Antibody substitutions against a Prevotella periplasmic heavy metal sensor

The target was a periplasmic heavy metal sensor from Prevotella (residues written without a prefix): MKRYLIILLLFGASSLVTFAQRHHGKHDFDPAKFKAEMEQFITTEACLTPQEASQFFPLFNEMLRKERALFDQISTLQRVKPATEQGCAEAVRTRDMIEIQIKELQQQYHNRFLKLLPACKVYDALRAQHRFHRQMFKREVCKNRK

The starting antibody Fv (heavy chain H: and light chain L:, each numbered sequentially) was: VH: QVQLQESGPGLVAPSQSLSITCTVSGFSLTNKEVNWVRQPPGKGLEWLGMIFRDGAGNYNSALKSRLSISKDNSKSQVFLKMNSLHTDDTARYYCARSNLLILAYWGQGTTLTVSS VL: DIVLTQSPASLSASVGETVTITCRASGNIRNILAWYQQKQGKSPQLLVYYGEFLQDGVPSRFSGSGSGTQYSLKINSLQPEDFGSYYCQHLRLFPYTFGGGTKLEIK

Co-folded model of the target and the binder:
């Protein structure tokens, strides 16, 4: 259960669009509202000043847009199983290549965050992002039980 | 600092084989993919293929029957080999390193002329 | 294979003008698209990646936009150093094909 939420937290808006598509019959997902709620939550939890927030979130959102591009590639590879052993091996190599690039991208941005903010605020901001997505997942699961 | 440099024979006769070497520095071939690209004189860029970190390759479909890419991680070298050369294989050949699914680092290229 | 069609193939413009180059993909490339500048006799230089992000050191007069199958490179207020050839490339699915190029010449 929680592994699915952790994956959603790592993939940003692209993962959220996929999650919302599963619940299409009720209400369309609003990426702008989700983004605004996430920024408010992170700001509160990491105690960001207005100046810190104004420097951090443009960069943080840039990271999320790039992650989305890479995550969409992984989603494409998973849609259709290749017909051959060679095709399957290539798909595995390509998935691993992209996942490593996602982690390298995250590291590049985390290093930039550490230059903008005190390290403990960066730690808290990243932890808050994870916690926010976990809270959003819990809300959706509770709705579906009703 | 990331650097790539191509070296090759310069002039080769038709029907013979090509071997071009890309020597890299500033990164390990176990950590990054390398691509090959060519450009015929006065024409556009053509992607030839890529080598994965484990040494497997993916190739341009029109050329895959004649083309292989290999590497030696300990020597920091990537090799482009092409058989059965035609005069229209005359081009400048580049190696380029992938970064975040983009070709951010390019060698200066080496010219191959295929002529009698 | 995904084919990239660049337009125009050739373009003449004056210093100070704004130009737009387009790249149309035969299939959805989900913003995994790069733009390169190549000056005569030189290696390609990355300008834009993932359709919109500027490579470090690229002037802000360059901008990329688009989604799905339609992408554009815009150059505001052309400078003398901007003349040369421009290529798009997708890296969505193998093979990682290039567009046919756009030659930008001084008028």
């Amino acid at each position: 259960m929680k592994r699915y939420l952790i994956i959603l937290l790592l993939f940003g808006a692209s993962s959220l669009v996929t999650f919302a598509q599963r619940h299409h019959g009720k209400h369309d997902f609003d990426p702008a509202k989700f983004k605004a709620e996430m920024e408010q939550f992170i700001t509160t939890e990491a105690c960001l000043t207005p100046q810190e927030a104004s420097q951090f979130f443009p960069l943080f959102n840039e990271m999320l847009r790039k992650e989305r591009a890479l995550f969409d590639q992984i989603s494409t590879l998973q849609r259709v199983k290749p017909a051959t052993e060679q095709g399957c091996a290539e798909a595995v190599r390509t998935r691993d290549m992209i996942e490593i690039q996602i982690k390298e991208l995250q590291q590049q941005y985390h290093n930039r965050f550490l230059k903008l903010l005190p390290a403990c605020k960066v730690y808290d901001a990243l932890r808050a992002q994870h916690r926010f997505h976990r809270q959003m997942f819990k809300r959706e699961v509770c709705k579906n039980r009703k | 600092q990331v650097q790539l440099q191509e070296s090759g024979p310069g002039l080769v006769a038709p029907s013979q084989s090509l071997s071009i070497t890309c020597t890299v520095s500033g990164f390990s071939l176990t950590n990054k993919e390398v691509n090959w690209v060519r450009q015929p004189p006065g024409k556009g860029l053509e992607w030839l293929g890529m080598i994965f970190r484990d040494g497997a390759g993916n190739y341009n479909s029109a050329l895959k029957s004649r083309l292989s890419i290999s590497k030696d991680n300990s020597k920091s070298q990537v090799f482009l080999k092409m058989n059965s050369l035609h005069t229209d294989d005359t081009a400048r050949y580049y190696c380029a390193r992938s970064n975040l699914l983009i070709l951010a680092y390019w060698g200066q290229g080496t010219t191959l002329t295929v002529s009698s | 294979d995904i084919v990239l069609t660049q337009s125009p193939a050739s373009l003449s413009a004056s210093v100070g003008e704004t130009v737009t180059i387009t790249c149309r993909a035969s299939g959805n490339i989900r913003n995994i698209l790069a733009w390169y500048q190549q000056k005569q006799g030189k290696s390609p230089q990355l300008l834009v990646y993932y359709g919109e992000f500027l490579q470090d050191g690229v002037p802000s007069r360059f901008s990329g936009s688009g989604s799905g199958t339609q992408y554009s490179l815009k150059i505001n207020s052309l400078q003398p150093e901007d003349f040369g050839s421009y290529y798009c490339q997708h890296l969505r699915l193998f093979p990682y094909t290039f567009g046919g190029g756009t030659k930008l010449e001084i008028k």

Nothing was measured at the bench; all structures and effects on binding were a model's predictions.

1. The first mutant combined H:N99E with L:R30G and gave a predicted gain over the start. L:R30 had rested against target D72, close to the similarly charged R79, whereas glycine only grazed A69. H:E99 turned a faint contact with Q108 into a hydrogen bond, although it brought a negative charge near E104. The new bond or the relief from R79 may have helped, and both substitutions were kept.

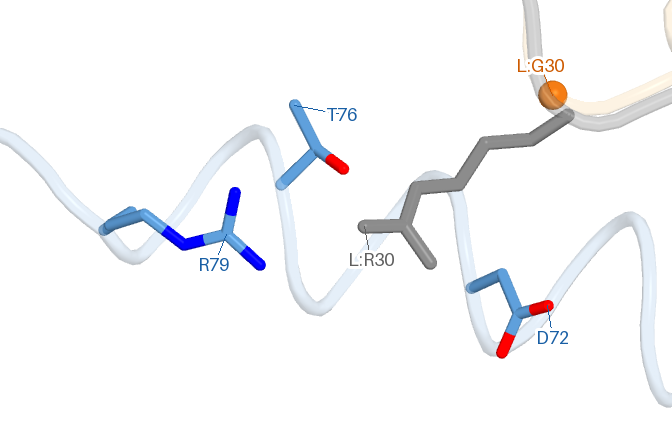
L:R30G is shown with target D72, T76 and R79, with the old side chain gray, the new one orange and target residues blue. Only one of the repeated predictions is pictured each time, with dashes for its possible hydrogen bonds; the description keeps to bonds found in a majority of the models.

2. H:E33G with L:L93E was expected to reduce affinity sharply against the best design so far. H:E33 had lain against target M97, and L:L93 had just brushed Q73. The model could not place this mutant reliably, so uncovering M97 was only a possible cause. Neither substitution was retained.

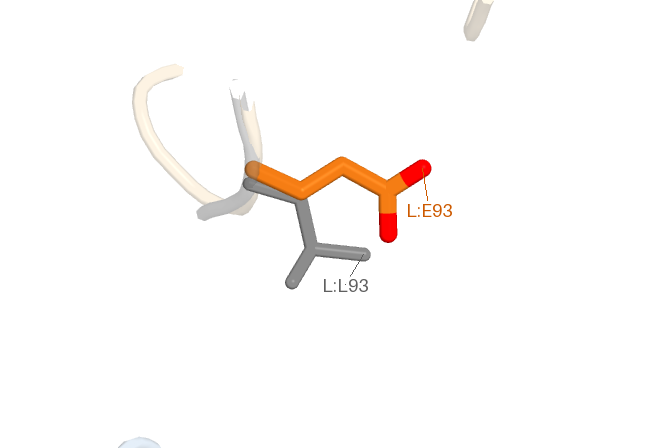
L:L93E is laid onto the earlier design's pose, with no target residue near enough to draw.

3. Next came H:D54Y and H:A56N in CDR-H2, for a large predicted loss. Both original residues had met target R93, the aspartate through a salt bridge and the alanine through packing. Larger side chains may have crowded that spot, but there was no dependable structure to confirm it. The pair was dropped.

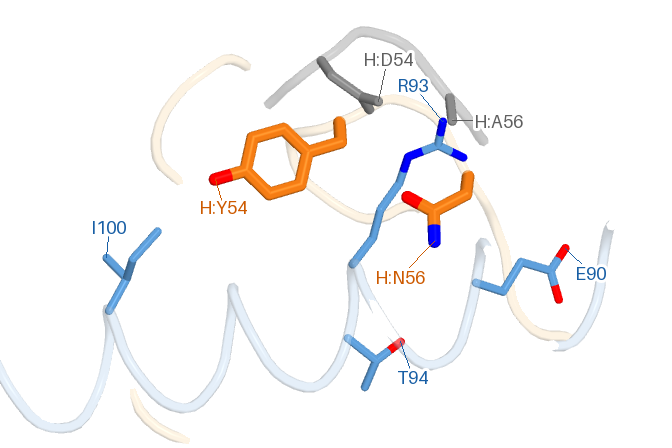
H:D54Y and H:A56N appear with target E90, R93, T94 and I100.

4. H:L101M, alone in CDR-H3, made the antibody more likely to bind, by the model. Leucine had packed against target L70 and Q101, with a backbone hydrogen bond to Q101. Methionine preserved all this and also reached Q73 and M97, suggesting that its longer, flexible chain fitted this helical surface better. Although a salt bridge between H:R53 and E104 disappeared, this became the best design so far.

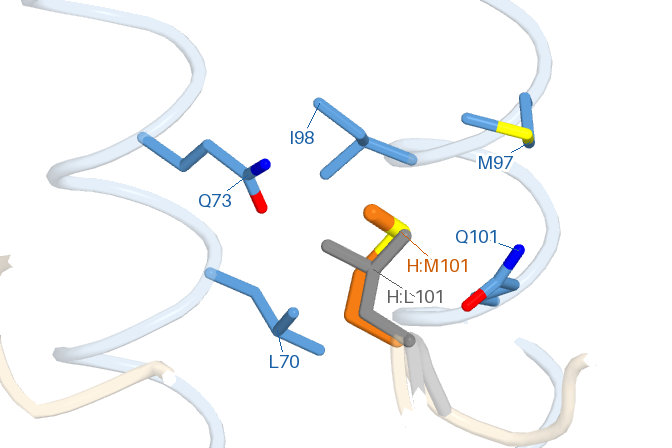
H:L101M is shown among target L70, Q73, M97, I98 and Q101.

5. Pairing L:F53I with L:L91D brought a predicted loss, and both were discarded. In CDR-L2, isoleucine still met target R65 and K66 but lacked the ring's contact with E62. L:D91 kept the backbone hydrogen bond to Q73, while putting a charge where leucine had been. Elsewhere some contacts formed, but H:M50 left M97 and H:L100 left Q101, so the cost could not be traced to one place.

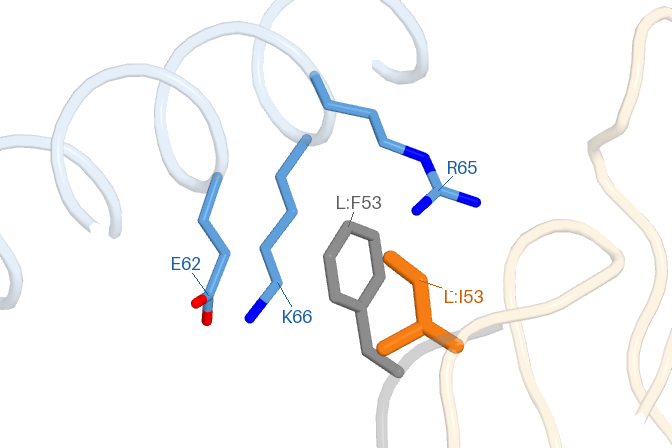
L:F53I appears beside target E62, R65 and K66.

6. With H:L100F, L:F53Y and L:L91F, the antibody was far less likely to bind, by the model. Previously, H:L100 had engaged target Q101 and L105, L:F53 had covered E62, R65 and K66, and L:L91 had made a backbone hydrogen bond to Q73. Each substitution added bulk, but with no trustworthy pose, crowding remained a guess. None went forward.

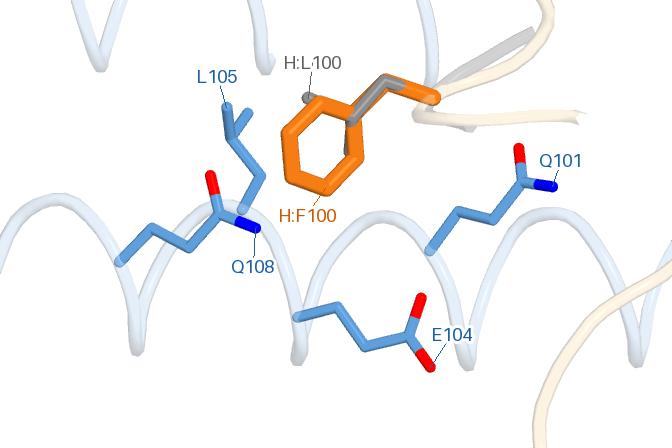
H:L100F is drawn with target Q101, E104, L105 and Q108.

7. H:D54T together with L:I32L produced a large predicted loss and was set aside. H:D54 had packed against target R93 and formed a salt bridge with it, while L:I32, in CDR-L1, had sat against A69. The mutant's placement was uncertain, and the old contacts did not explain so severe a result.

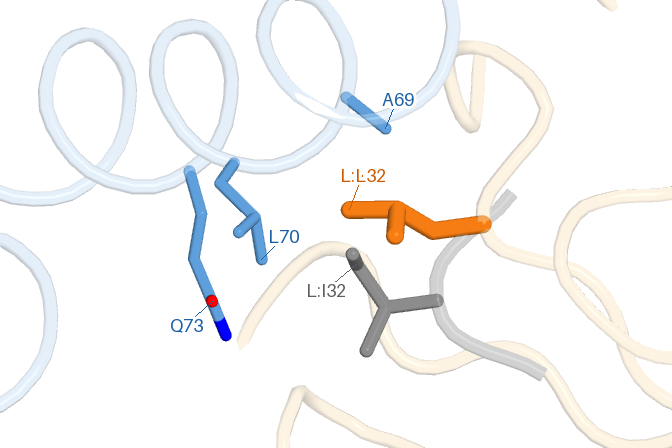
L:I32L is shown with target A69, L70 and Q73.

8. The combination of H:N31R and L:R92F was expected to enhance affinity. In CDR-L3, phenylalanine gave up arginine's salt bridge to target D72 and hydrogen bond to T76, but kept the backbone bond to Q73 and packed against Q73 as well as T76. L:I32 also gained contact with Q73. H:N31 had only skimmed E104, and H:R31 found no lasting partner. Ring packing was thus a plausible explanation, though untested alone, and both substitutions were carried forward.

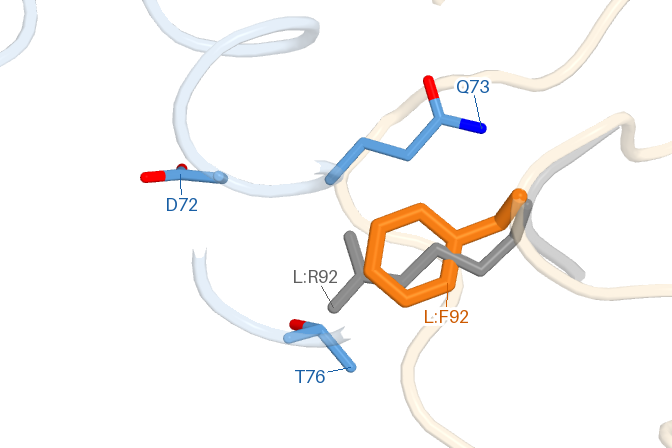
L:R92F appears with target D72, Q73 and T76.

9. L:L93N left predicted affinity essentially unchanged. A glancing contact with target T76 became an equally faint one with L77, and L:I32 slipped off Q73. This CDR-L3 side chain seemed to contribute little, and the leucine stayed.

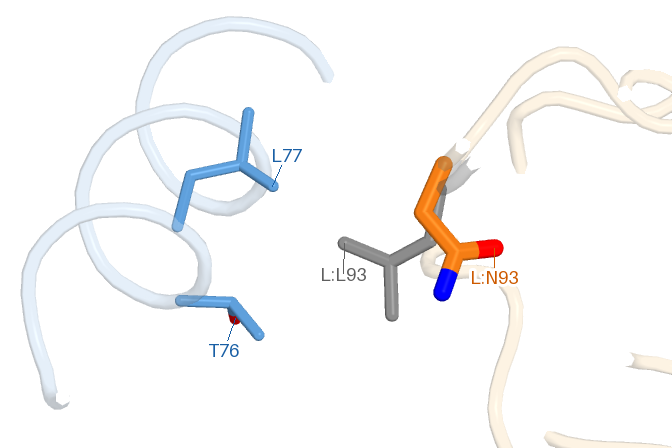
L:L93N is drawn beside target T76 and L77.

10. H:G57A, H:S98L and L:Y50F together yielded a predicted gain. In CDR-H3, H:L98 settled against target M97, where serine had made no consistent contact. L:F50 packed against K66 and L70 just as tyrosine had, and H:57 stayed clear of the target in either form. Added nonpolar contact, including L:L93 against target L77, may have outweighed the loss of the backbone bond between H:L100 and Q101. All three joined the best design so far.

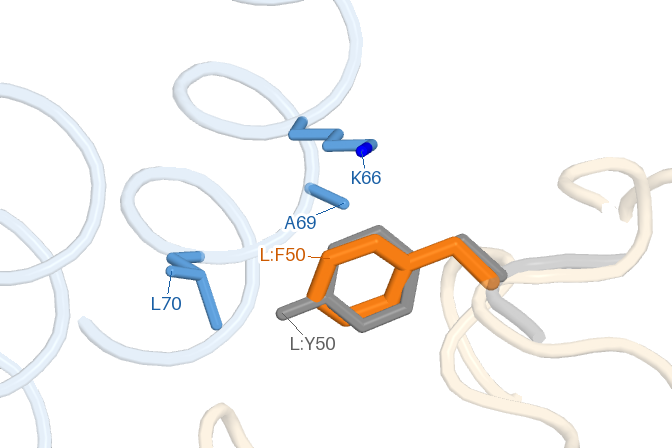
L:Y50F is shown with target K66, A69 and L70.

11. A mutant carrying H:L98Y, L:F53H and L:F92Q was much less likely to bind, by the model, and was abandoned. The replaced residues had covered target M97, the E62, R65 and K66 patch, and Q73 and T76, respectively. Making all these side chains more polar may have undermined the packing, but no reliable complex emerged to show how.

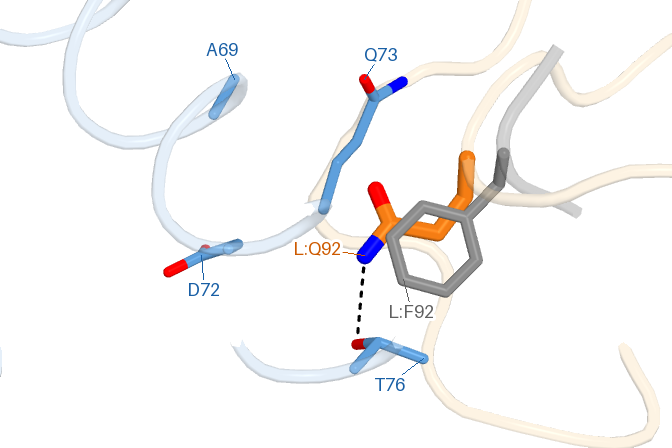
L:F92Q appears with target A69, D72, Q73 and T76.

12. For H:F52Y, L:I32Y and L:F53M, the result was a large predicted loss. H:Y52 stayed on target R93 and M97 and traded packing against E90 for a hydrogen bond to T94. L:Y32 replaced packing against A69 with hydrogen bonds to the backbone of A69 and Q73, and leaned on Q73. L:M53, however, lost E62 and K66 and scarcely reached R65, while H:N58 lost its bond to E90. The new bonds apparently could not compensate, and the mutant was dropped.

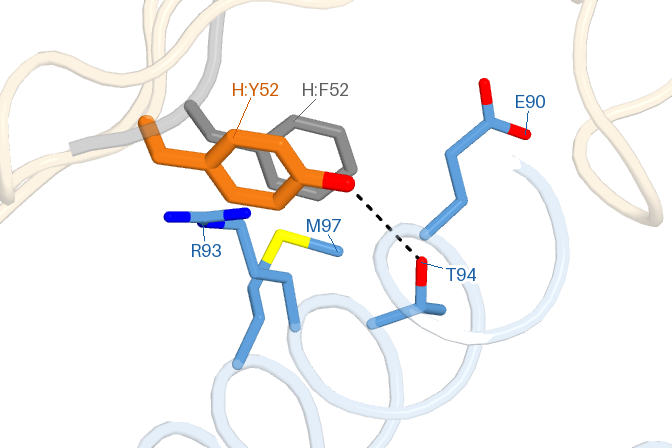
H:F52Y is shown among target E90, R93, T94 and M97.

13. H:L100M with L:F53Y was expected to reduce affinity, so neither was kept. Methionine held on to target L105 but not Q101. Tyrosine still packed against E62 and K66, but hydrogen-bonded to R65 instead of lying against it, and the salt bridge from L:E52 to R65 vanished. The added hydroxyl may have disturbed the arrangement around that arginine.

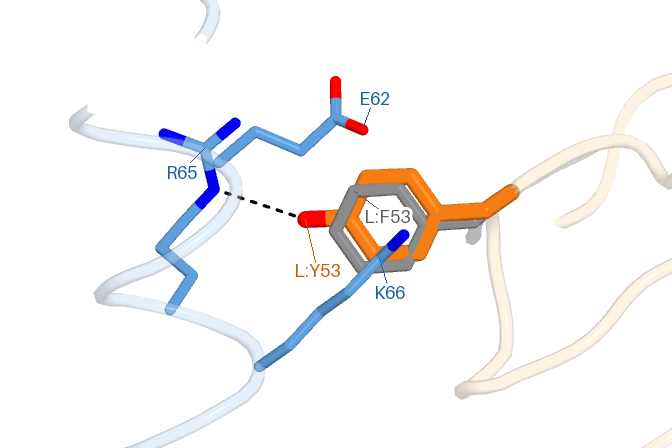
L:F53Y is drawn with target E62, R65 and K66.

14. In CDR-L1, L:G30H and L:I32S gave neither a clear predicted gain nor a loss. Where glycine had hardly met the target, histidine packed against D72 and hydrogen-bonded to it. Serine exchanged isoleucine's packing against A69 for a hydrogen bond to Q73. Polar groups must shed water to pair up, which may be why the extra bonds brought no advantage. The best design so far stood.

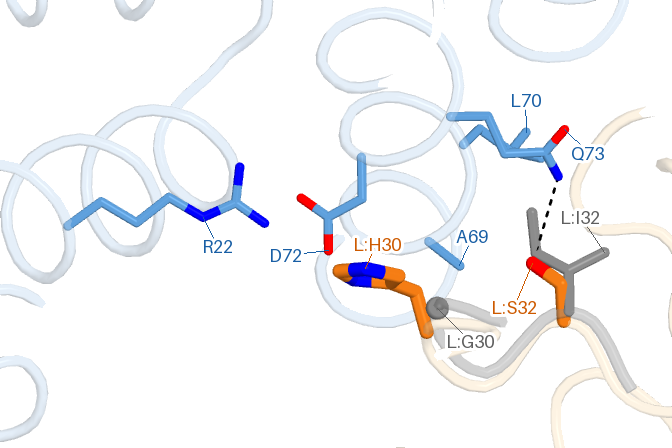
L:G30H and L:I32S appear with target residues including A69, L70, D72 and Q73.

15. After H:R53I and H:D54V, the antibody was about as likely to bind as before, by the model. Packing against target I100 and R93 dwindled to marginal contact, and the salt bridge to R93 was gone. That bridge therefore appeared dispensable, at least when the neighbouring positive charge was removed too. The substitutions were not adopted.

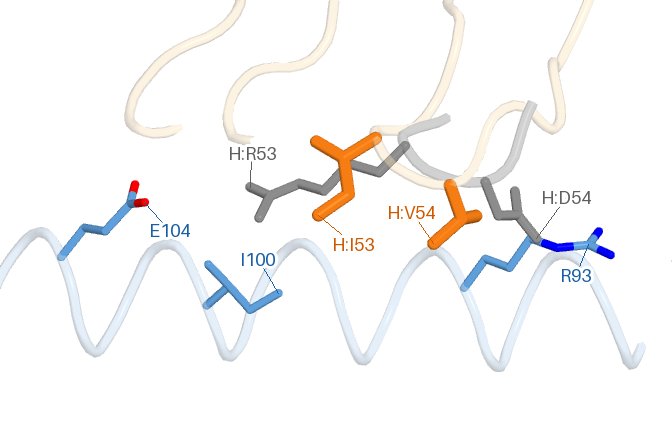
H:R53I and H:D54V are shown with target R93, I100 and E104.

16. H:L100H, H:M101S and L:F53Y were expected to reduce affinity greatly and were rejected. Serine kept the backbone bond to target Q101 and added hydrogen bonds to Q73 and Q101, but surrendered methionine's packing across L70, Q73, M97 and Q101. Histidine shifted from Q101 to E104 while retaining L105, and tyrosine again bonded to R65 as the L:E52 salt bridge broke. Lost packing in the middle of the site probably contributed.

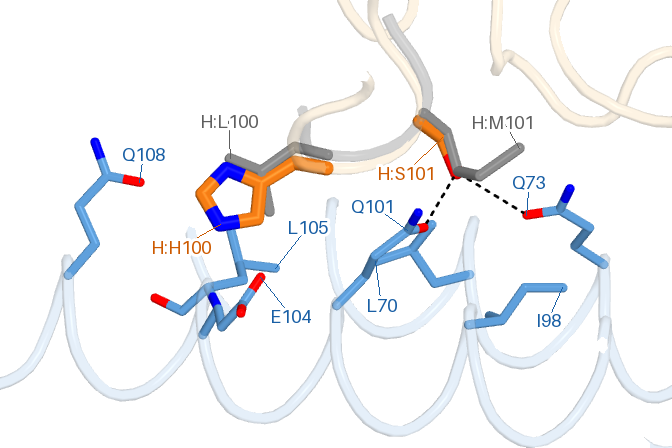
H:L100H and H:M101S are drawn with target residues including L70, Q73, Q101, E104 and L105.

17. H:L100M with L:F92Y made no appreciable difference to predicted affinity and was not taken up. Methionine again kept target L105 and lost Q101. Tyrosine preserved phenylalanine's contacts with Q73 and T76 and added hydrogen bonds to D72 and T76. Either both substitutions were tolerated, which would point to L:F53Y as the trouble in mutant 13, or their effects cancelled.

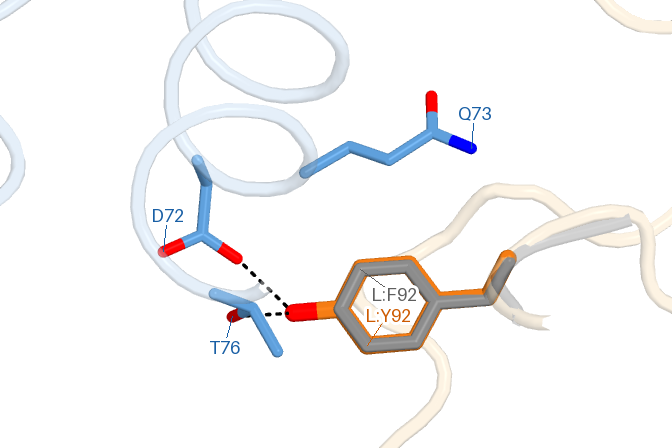
L:F92Y appears beside target D72, Q73 and T76.

The best design overall was mutant 10, a large predicted gain over the start with a confidently modelled interface. It carried H:N31R, H:G57A, H:S98L, H:N99E, H:L101M, L:R30G, L:Y50F and L:R92F.

Its sequence was: VH: QVQLQESGPGLVAPSQSLSITCTVSGFSLTRKEVNWVRQPPGKGLEWLGMIFRDGAANYNSALKSRLSISKDNSKSQVFLKMNSLHTDDTARYYCARLELMILAYWGQGTTLTVSS VL: DIVLTQSPASLSASVGETVTITCRASGNIGNILAWYQQKQGKSPQLLVYFGEFLQDGVPSRFSGSGSGTQYSLKINSLQPEDFGSYYCQHLFLFPYTFGGGTKLEIK

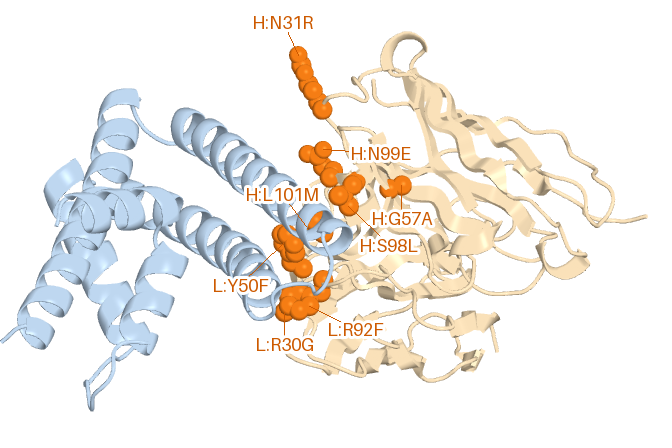
The whole final complex is shown with the target pale blue, the binder pale orange and side chains that differ from the start as orange spheres.

What, then, did this target want from a binder? The predictions favored nonpolar side chains lying along its helices, even against polar and charged residues. The clearest case was methionine at H:101, spanning target L70, Q73, M97 and Q101, since that substitution gave a predicted gain alone. Around it, the favored design had leucines at H:98 and H:100, against M97 and L105, and phenylalanine at H:52 over R93 and M97. On the light chain it had phenylalanine at L:50 against K66 and L70, phenylalanine at L:53 across E62, R65 and K66, and an aromatic ring at L:92 on Q73 and T76.

The predictions argued against trading this packing for small or polar side chains, and every mutant that replaced L:F53 fared worse, although each carried other substitutions too. Extra hydrogen bonds were no guarantee of a predicted gain, and salt bridges to D72 or R93 could be given up in some combinations without a predicted loss.